The target is a TNase-like domain-containing protein from a Candidatus Woesearchaeota archaeon: MKAYYLLPLIILISSCSIYFEPEFNLTNEVRIYQVIDGDTFIASGGEYVRIIGIDAPEKKQEGYHEATDFLREFEGKTVILEEENKNRDKFGRLLRHAYVDNQSLAVALLENKHAVIYSSYNGTYYEEFLAAAK

The starting design is an 85-residue minibinder: QLINGLDYEKYKNDPKFRELYEEYKEYIEKGKYAEFYENDELYDKMEEVAKEYPPEFLKVFDLDSEDGVIYAFMMLLILLYKEEQ

The two are predicted to dock like this:
């Protein structure tokens, strides 16, 4: 990984100043910078991360503040990100599983009734999410 | 290039988008992204602006998820701010 985002390639691609961070998302260890809602946070480096497989209440829905406040307890912590299938959603958010201290944030949100399983999710952790959501 | 599911070059100079940017760029400048999202006046204005865009713009957004539109606008506004620095 080190060599991949080392200087030569980024420096030589000089025509687009906005996007010459490499696919820097090759680091999977970041910090939770700001929580937006119960399934979305901004990571260190400025990327929006959408947690795969769950659906938390939106701003004008019942339960928004509770889910958001729960996830905000993790602000400032190191989070490990894991890609599954698709890198970004249609809004440009990184699609990632997220782990703090080896705890899946999706599982924690499901167990505390702050999220439900995303209606079309059938990925690697589906059975684990089902058990968490019981 | 498509950024956040939107053609950024098409929208970065749109007057409605630029007006929204000028009204709320202070939040972006100060890094107050959560407060930006939680600002009810800004949220409602973004929803209104999104409804005034052409139908092809609406096809990019998930009409079943109004927050998806808001995330797209927030990311475009942040991108515009970074570009102007």

The target site offers strand residues Tyr33, Gln34, Ile36, Asp37, Ile42 and Tyr48, helical Tyr64 and Arg72, and loops bearing Glu58, Lys59, Lys60, Lys90 and Phe91. The binder meets them with its loops and its third and fourth helices. All structures and binding effects here are computed estimates, untested by experiment. Each candidate is made from, and compared with, the best design so far, called the parent.

Does the p.Phe61Leu candidate gain or lose affinity compared with the parent?

Result: Neither; predicted affinity is about the same, and the parent stays. Binder loop residue Phe61 rests against target Phe91, whereas leucine only grazes target Lys90. Binder Met75 picks up contact with Phe91, which may compensate.

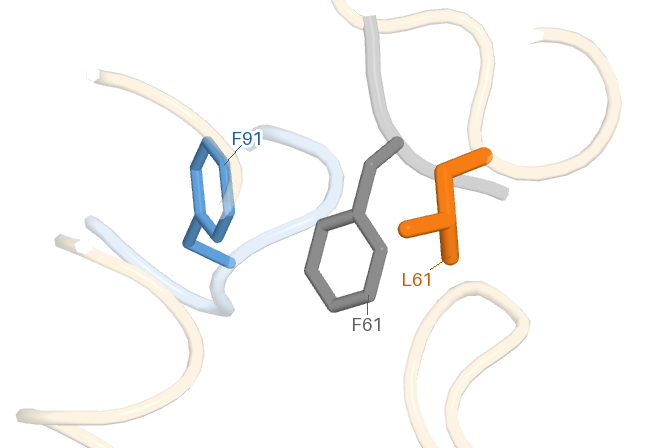
Replacement p.Phe61Leu beside target Phe91, with the old side chain gray, the new one orange and the target blue. Throughout, dashed lines are the polar contacts of just the one model drawn; the description keeps to bonds found in a majority of the models.

Does the candidate with p.Lys32Asn and p.Asp62Trp bind less well than the parent?

Result: Yes, far less well in prediction. The original loop residues only brush the target, Lys32 at Gln34 and Asp62 at Lys90 and Phe91. Tryptophan may be too bulky here, but the candidate cannot be placed reliably, so the cause stays open.

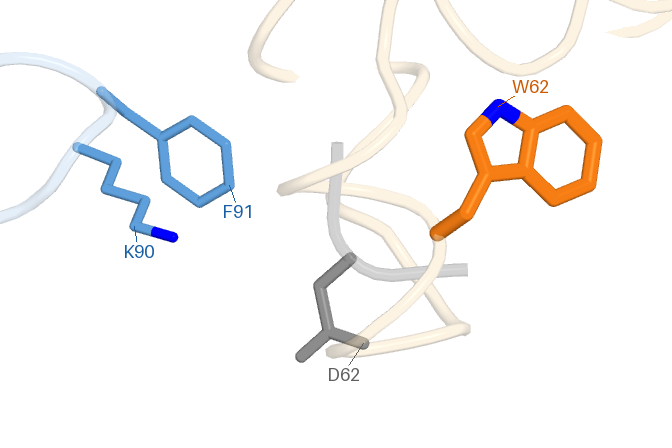
Replacement p.Asp62Trp beside target Lys90 and Phe91.

How should p.Asp40Pro, p.Phe61Tyr, p.Tyr71Lys and p.Met75Tyr together rank against the parent?

Result: Far below it in predicted binding, with no dependable pose. In the parent, Asp40 pairs with target Lys59, while Phe61, Tyr71 and Met75 between them cover target Phe91, Ile36 and Tyr48. Losing a salt bridge and putting a charge against nonpolar surface could both hurt.

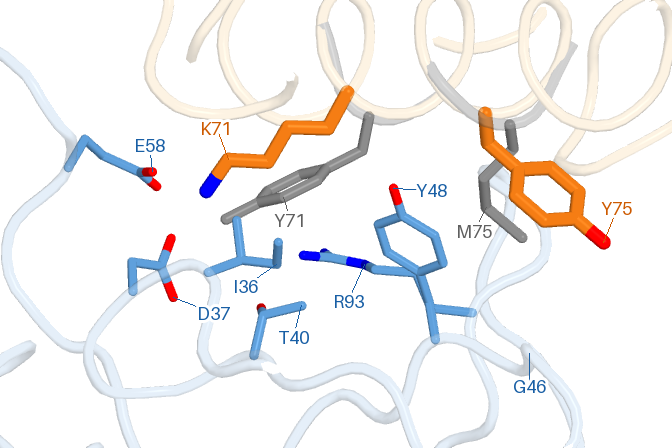
Replacements p.Tyr71Lys and p.Met75Tyr overlaid on the parent's pose, near target Ile36, Asp37 and Tyr48.

Will the target be bound less tightly after p.Phe61Leu, p.Gly68Asp and p.Tyr71Met?

Result: No, more tightly by prediction, and this becomes the parent. In the binder's fourth helix, Gly68 hardly reaches target Phe91; aspartate lies against that ring and forms a salt bridge with target Lys90. Met71 gives up tyrosine's hydrogen bond to target Asp37 and its packing on Ile36, Thr40 and Tyr48, settling against target Phe91 and Arg93. Since Leu61 alone is neutral, the gain probably involves one or both helix replacements.

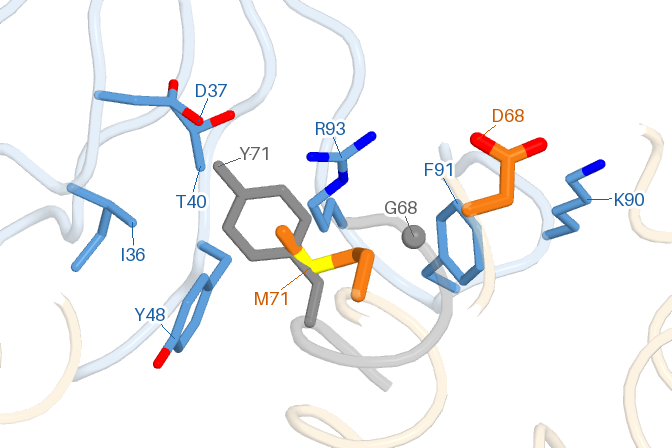
Replacements p.Tyr71Met and p.Gly68Asp among target Asp37, Lys90, Phe91 and Arg93.

Is affinity gained or lost with p.Phe73Ile and p.Met74Tyr?

Result: Predicted affinity is gained, and both replacements carry forward. Neither fourth-helix position steadily touches the target in the parent. Ile73 still does not, but Tyr74 packs against target Tyr48 and hydrogen bonds to it. A ring bearing a hydroxyl suits that partner, though its contribution is not isolated.

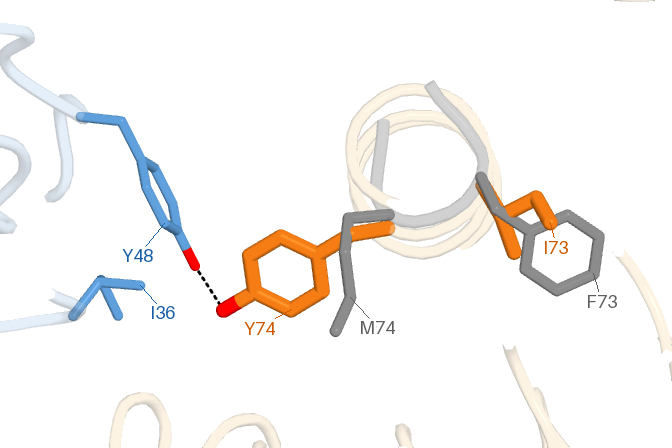
Replacements p.Met74Tyr and p.Phe73Ile near target Ile36 and Tyr48, with the old binder overlaid on the new pose.

Does the p.Tyr37Lys candidate bind less well than the parent?

Result: No, it is predicted to bind better and becomes the parent. Binder loop residue Tyr37 lies against target Ile36 and Tyr64. Lysine keeps the Tyr64 contact, adds a salt bridge to target Asp37 and makes a backbone hydrogen bond with target Lys59, while binder Ala34 and Phe36 take over Ile36. Its long, positively tipped chain seems to supply both packing and a partner for the acid.

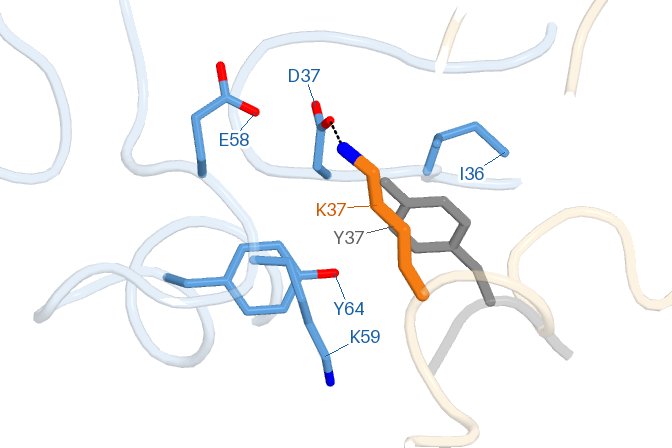
Replacement p.Tyr37Lys among target Ile36, Asp37, Glu58, Lys59 and Tyr64.

Where does the candidate with p.Glu47Lys and p.Asp68Asn rank against the parent?

Result: Far below it in predicted binding, without a trustworthy pose. The binder's helical Glu47 and Asp68 pair with target Lys60 and Lys90, respectively. Reversing one charge and neutralizing the other plausibly removes both attractions and adds repulsion.

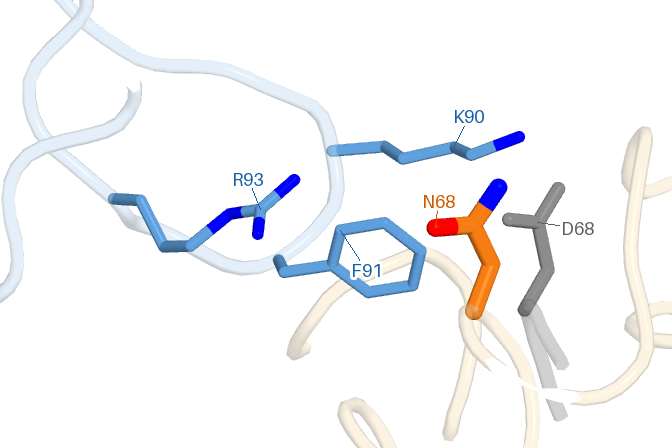
Replacement p.Asp68Asn overlaid on the parent's pose, near target Lys90, Phe91 and Arg93.

Will the target be held less tightly after p.Tyr33His?

Result: Yes, far less tightly in the model. Like tyrosine, histidine in this binder loop touches target Tyr33, Gln34 and Ile42 and keeps the backbone hydrogen bond to Gln34. The contacts do not explain the loss; perhaps the smaller, more polar ring covers this surface less effectively.

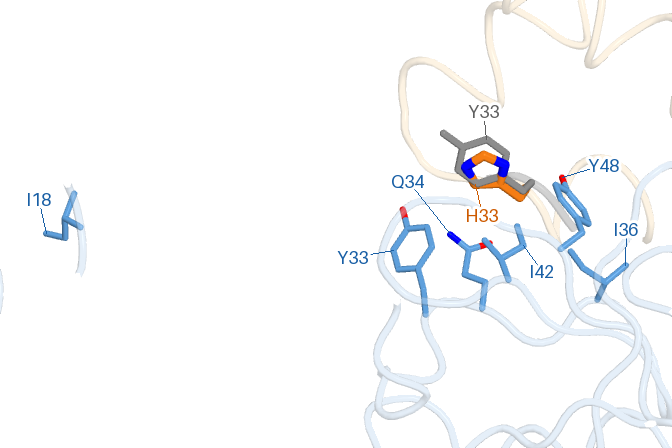
Replacement p.Tyr33His beside target Tyr33, Gln34 and Ile42.

Does the binder gain or lose affinity with p.Leu2Ile and p.Tyr24Asn?

Result: It loses a great deal of predicted affinity. Neither original residue steadily contacts the target, and Ile2 merely skims target Lys90. Yet the pose shifts, and binder Gly31 and Tyr33 lose their backbone hydrogen bonds to target Gln34. Tyr24, in the second helix, may support the binder's own fold.

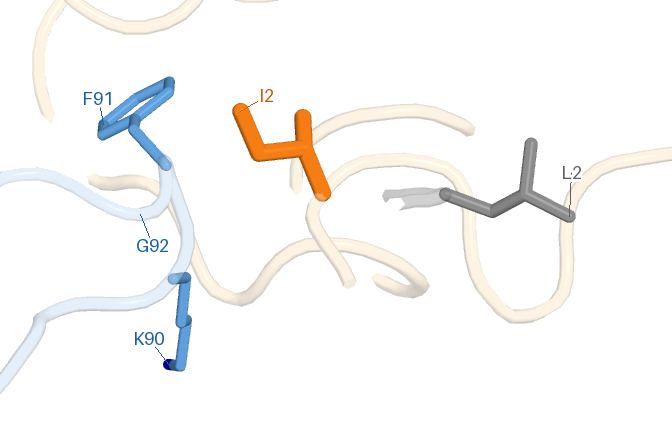
Replacement p.Leu2Ile near target Lys90 and Phe91, with the old binder overlaid on the new pose.

Does the candidate with p.Leu2Ile and p.Met46Leu bind less well than the parent?

Result: Yes, predicted binding is weaker. Neither the binder's loop position 2 nor its third-helix position 46 holds a target contact before or after, so the interface offers no explanation.

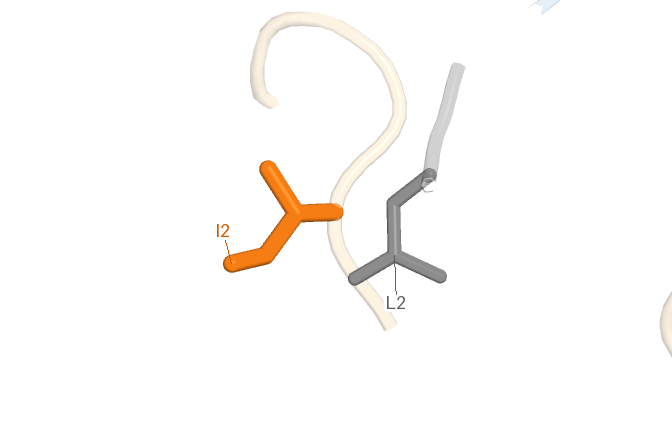
Replacement p.Leu2Ile, with the old binder overlaid on the new pose and no target residue close enough to draw.

How should p.Gln1Tyr, p.Asn4Gln, p.Lys32Ser and p.Tyr74Phe together rank against the parent?

Result: Far below it in predicted binding. Binder position 1 loses contact with target Arg88, while loop positions 4 and 32 remain marginal. Phe74 lacks the hydroxyl and loses both the hydrogen bond and the packing with target Tyr48. That suggests the hydroxyl matters, but the other replacements and a shifted pose cloud the inference.

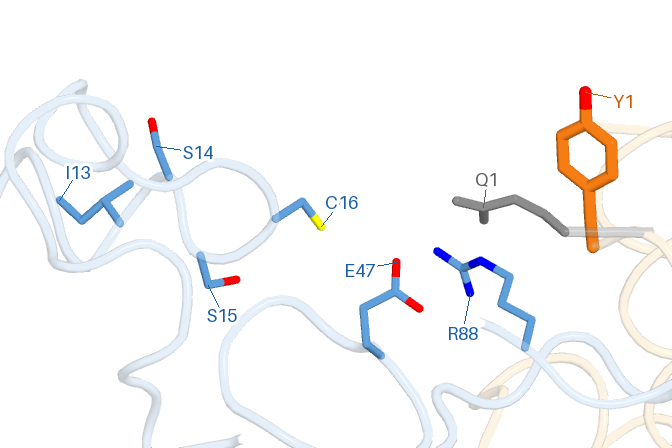
Replacement p.Gln1Tyr near target Cys16, Glu47 and Arg88.

Will the target be bound less tightly after p.Gln1Met, p.Asp62Gly, p.Asp67Glu and p.Asp68Gly?

Result: Yes, far less tightly by prediction, and no reliable complex emerges. Binder Gly68 cannot keep the salt bridge to target Lys90, and Glu67 retains a negative charge at a position near target Glu58. The new glycines may also loosen the fourth helix and its preceding loop.

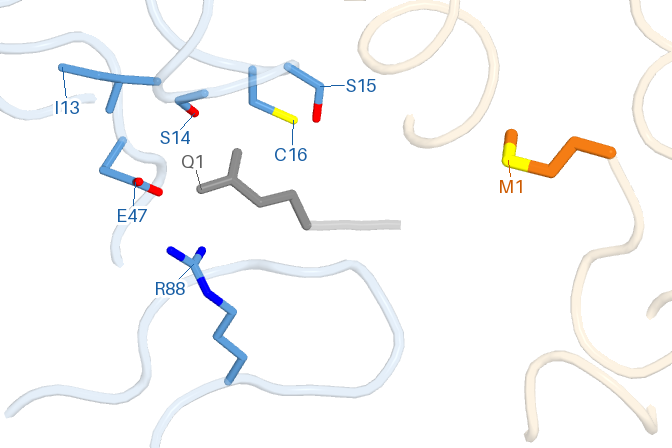
Replacement p.Gln1Met overlaid on the parent's pose, near target Cys16, Glu47 and Arg88.

Is affinity gained or lost with p.Tyr33Glu and p.Asp67Glu?

Result: Predicted affinity falls sharply. Binder Glu33 keeps the backbone bond to target Gln34 and the contact with Ile42, but no longer packs against target Tyr33 or Gln34. Binder Glu67 still touches target Glu58, while binder Lys37 lets go of target Lys59 and Tyr64. As with histidine, position 33 appears to miss its tyrosine.

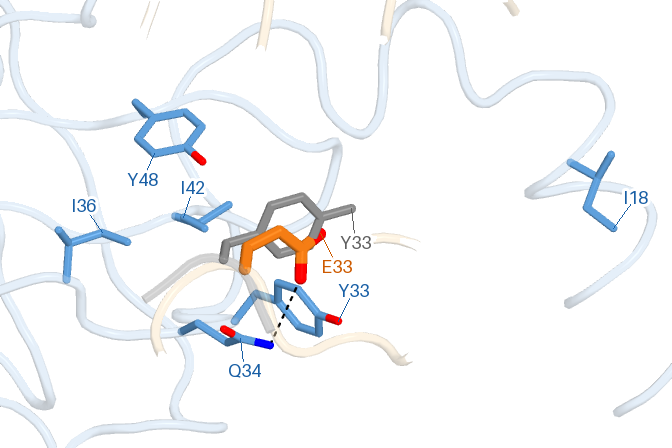
Replacement p.Tyr33Glu beside target Tyr33, Gln34 and Ile42.

Does the candidate with p.Ala34Val, p.Tyr43Arg, p.Asp68Ser and p.Ile78Leu bind less well?

Result: Yes, far less well in prediction, and its placement is uncertain. In the parent, Ala34 fits against target Gln34 and Ile36, Tyr43 against target Lys59 and Lys60, and Ile78 against target Tyr48. Valine may crowd the strand, arginine may repel those lysines, and serine removes the charge paired with target Lys90.

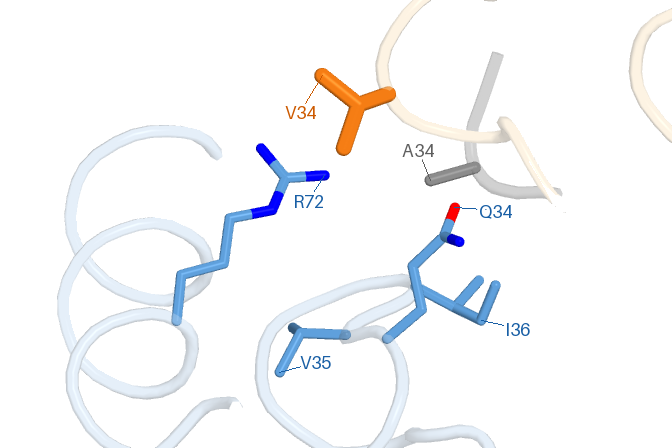
Replacement p.Ala34Val overlaid on the parent's pose, near target Gln34, Val35, Ile36 and Arg72.

Where do p.Met71Gly, p.Ala72Met, p.Tyr74Leu and p.Ile78Tyr together rank against the parent?

Result: Far below it in predicted binding, with no convincing pose. All four alter the binder's fourth helix, where Met71 and Ala72 meet target Phe91, and Tyr74 and Ile78 meet target Tyr48. Redistributing so much bulk probably spoils the fit around these rings.

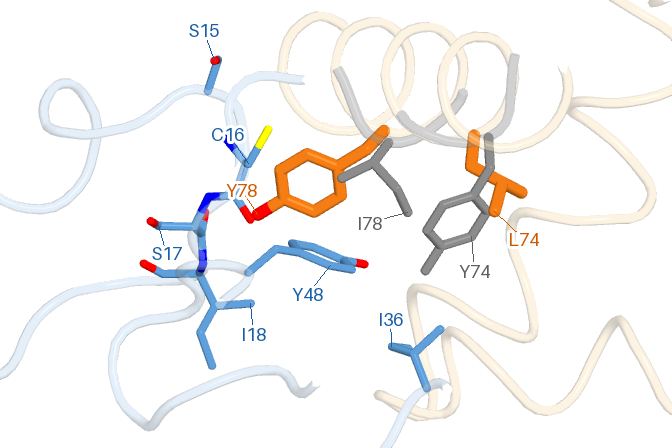
Replacements p.Ile78Tyr and p.Tyr74Leu overlaid on the parent's pose, near target Ile18, Ile36 and Tyr48.

Will the target be held less tightly after p.Asn4Glu and p.Ile78Ser?

Result: Yes, less tightly in the model. Binder position 4 still only grazes target Lys90. Ser78 keeps touching target Tyr48 but offers less nonpolar surface than isoleucine, and binder Phe36 loses target Ile36; either could contribute.

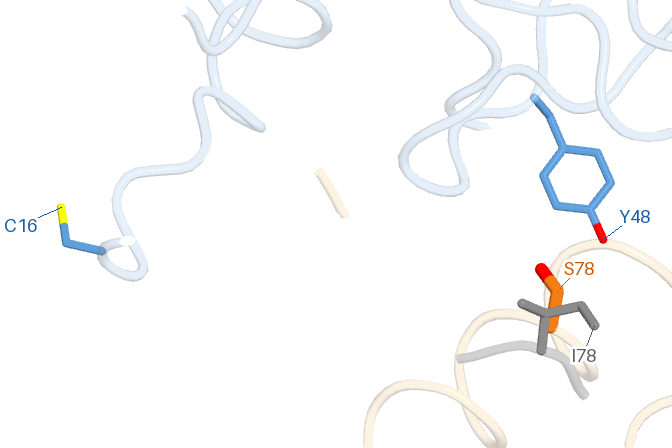
Replacement p.Ile78Ser beside target Cys16 and Tyr48.

Does the binder gain or lose affinity with p.Pro54Lys, p.Leu63Gly, p.Glu66Leu and p.Leu79Lys?

Result: It gains predicted affinity, and all four replacements carry forward. Binder loop residue Leu63 rests on target Lys90 and Phe91, whereas glycine only brushes Lys90. The three helical positions have no lasting target contact before or after. The contacts leave this gain unexplained, though the binder's own conformation may benefit.

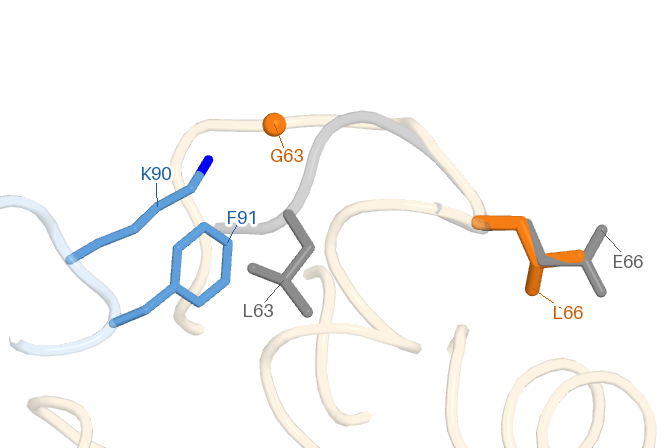
Replacements p.Leu63Gly and p.Glu66Leu with target Lys90 and Phe91.

Does the candidate with p.Gly31Ile, p.Asp62Gly, p.Ile70Val and p.Ile78Ser bind less well than the parent?

Result: Yes, predicted binding is far weaker. The pose shifts, binder positions 31 and 33 lose their backbone bonds to target Gln34, and position 78 loses its light touch on target Tyr48. Positions 62 and 70 still make little or no contact. Gly31 may permit a loop shape that branched isoleucine resists, although it is not tested alone.

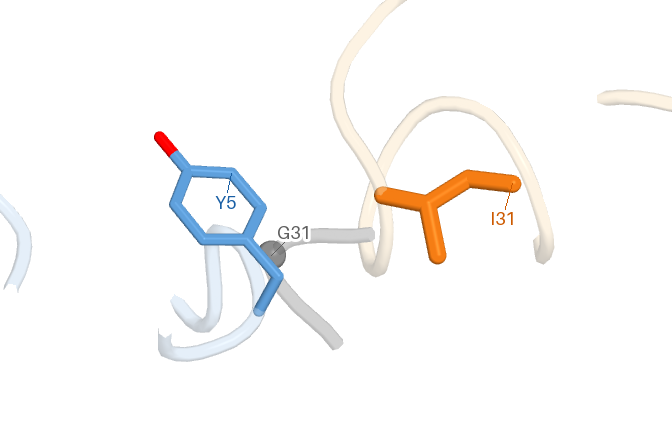
Replacement p.Gly31Ile near target Tyr5, with the old binder overlaid on the new pose.

The best design carries p.Tyr37Lys, p.Pro54Lys, p.Phe61Leu, p.Leu63Gly, p.Glu66Leu, p.Gly68Asp, p.Tyr71Met, p.Phe73Ile, p.Met74Tyr and p.Leu79Lys. It has a confidently modelled interface and is predicted to bind far better than the start.

Its sequence is: QLINGLDYEKYKNDPKFRELYEEYKEYIEKGKYAEFKENDELYDKMEEVAKEYKPEFLKVLDGDSLDDVIMAIYMLLIKLYKEEQ

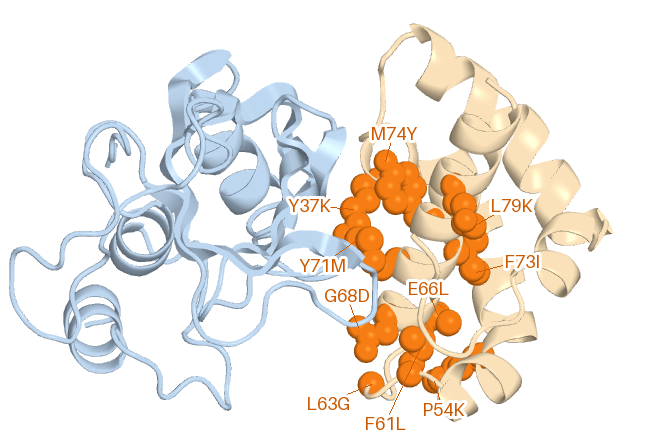
The final complex, with the target pale blue, the binder pale orange and side chains that differ from the start as orange spheres.

What, then, does this target want? The predictions favor a binder loop whose backbone hydrogen bonds to target Gln34, with small residues at 31 and 34 and tyrosine at 33. They favor lysine at binder position 37, which in the final model pairs with both target Asp37 and Glu58. Positions 33 and 37 have the clearest evidence, because each is changed alone.

Less directly, the predictions favor binder acids facing the target's basic residues: Glu38 for Arg72, Asp40 for Lys59, Asp44 and Glu47 for Lys60, and Asp68 for Lys90. They also favor a fourth helix that sets Met71 and Ala72 against target Phe91, and a hydrogen-bonding Tyr74, with nonpolar neighbors at 75 and 78, against target Tyr48.

They disfavor histidine at binder position 33, along with combinations that put an acid there, enlarge Gly31 or Ala34, remove Asp68 or Tyr74, or bring positive charge toward target Lys59 and Lys60. Positions without target contacts also deserve care, since changing them can lower predicted binding too.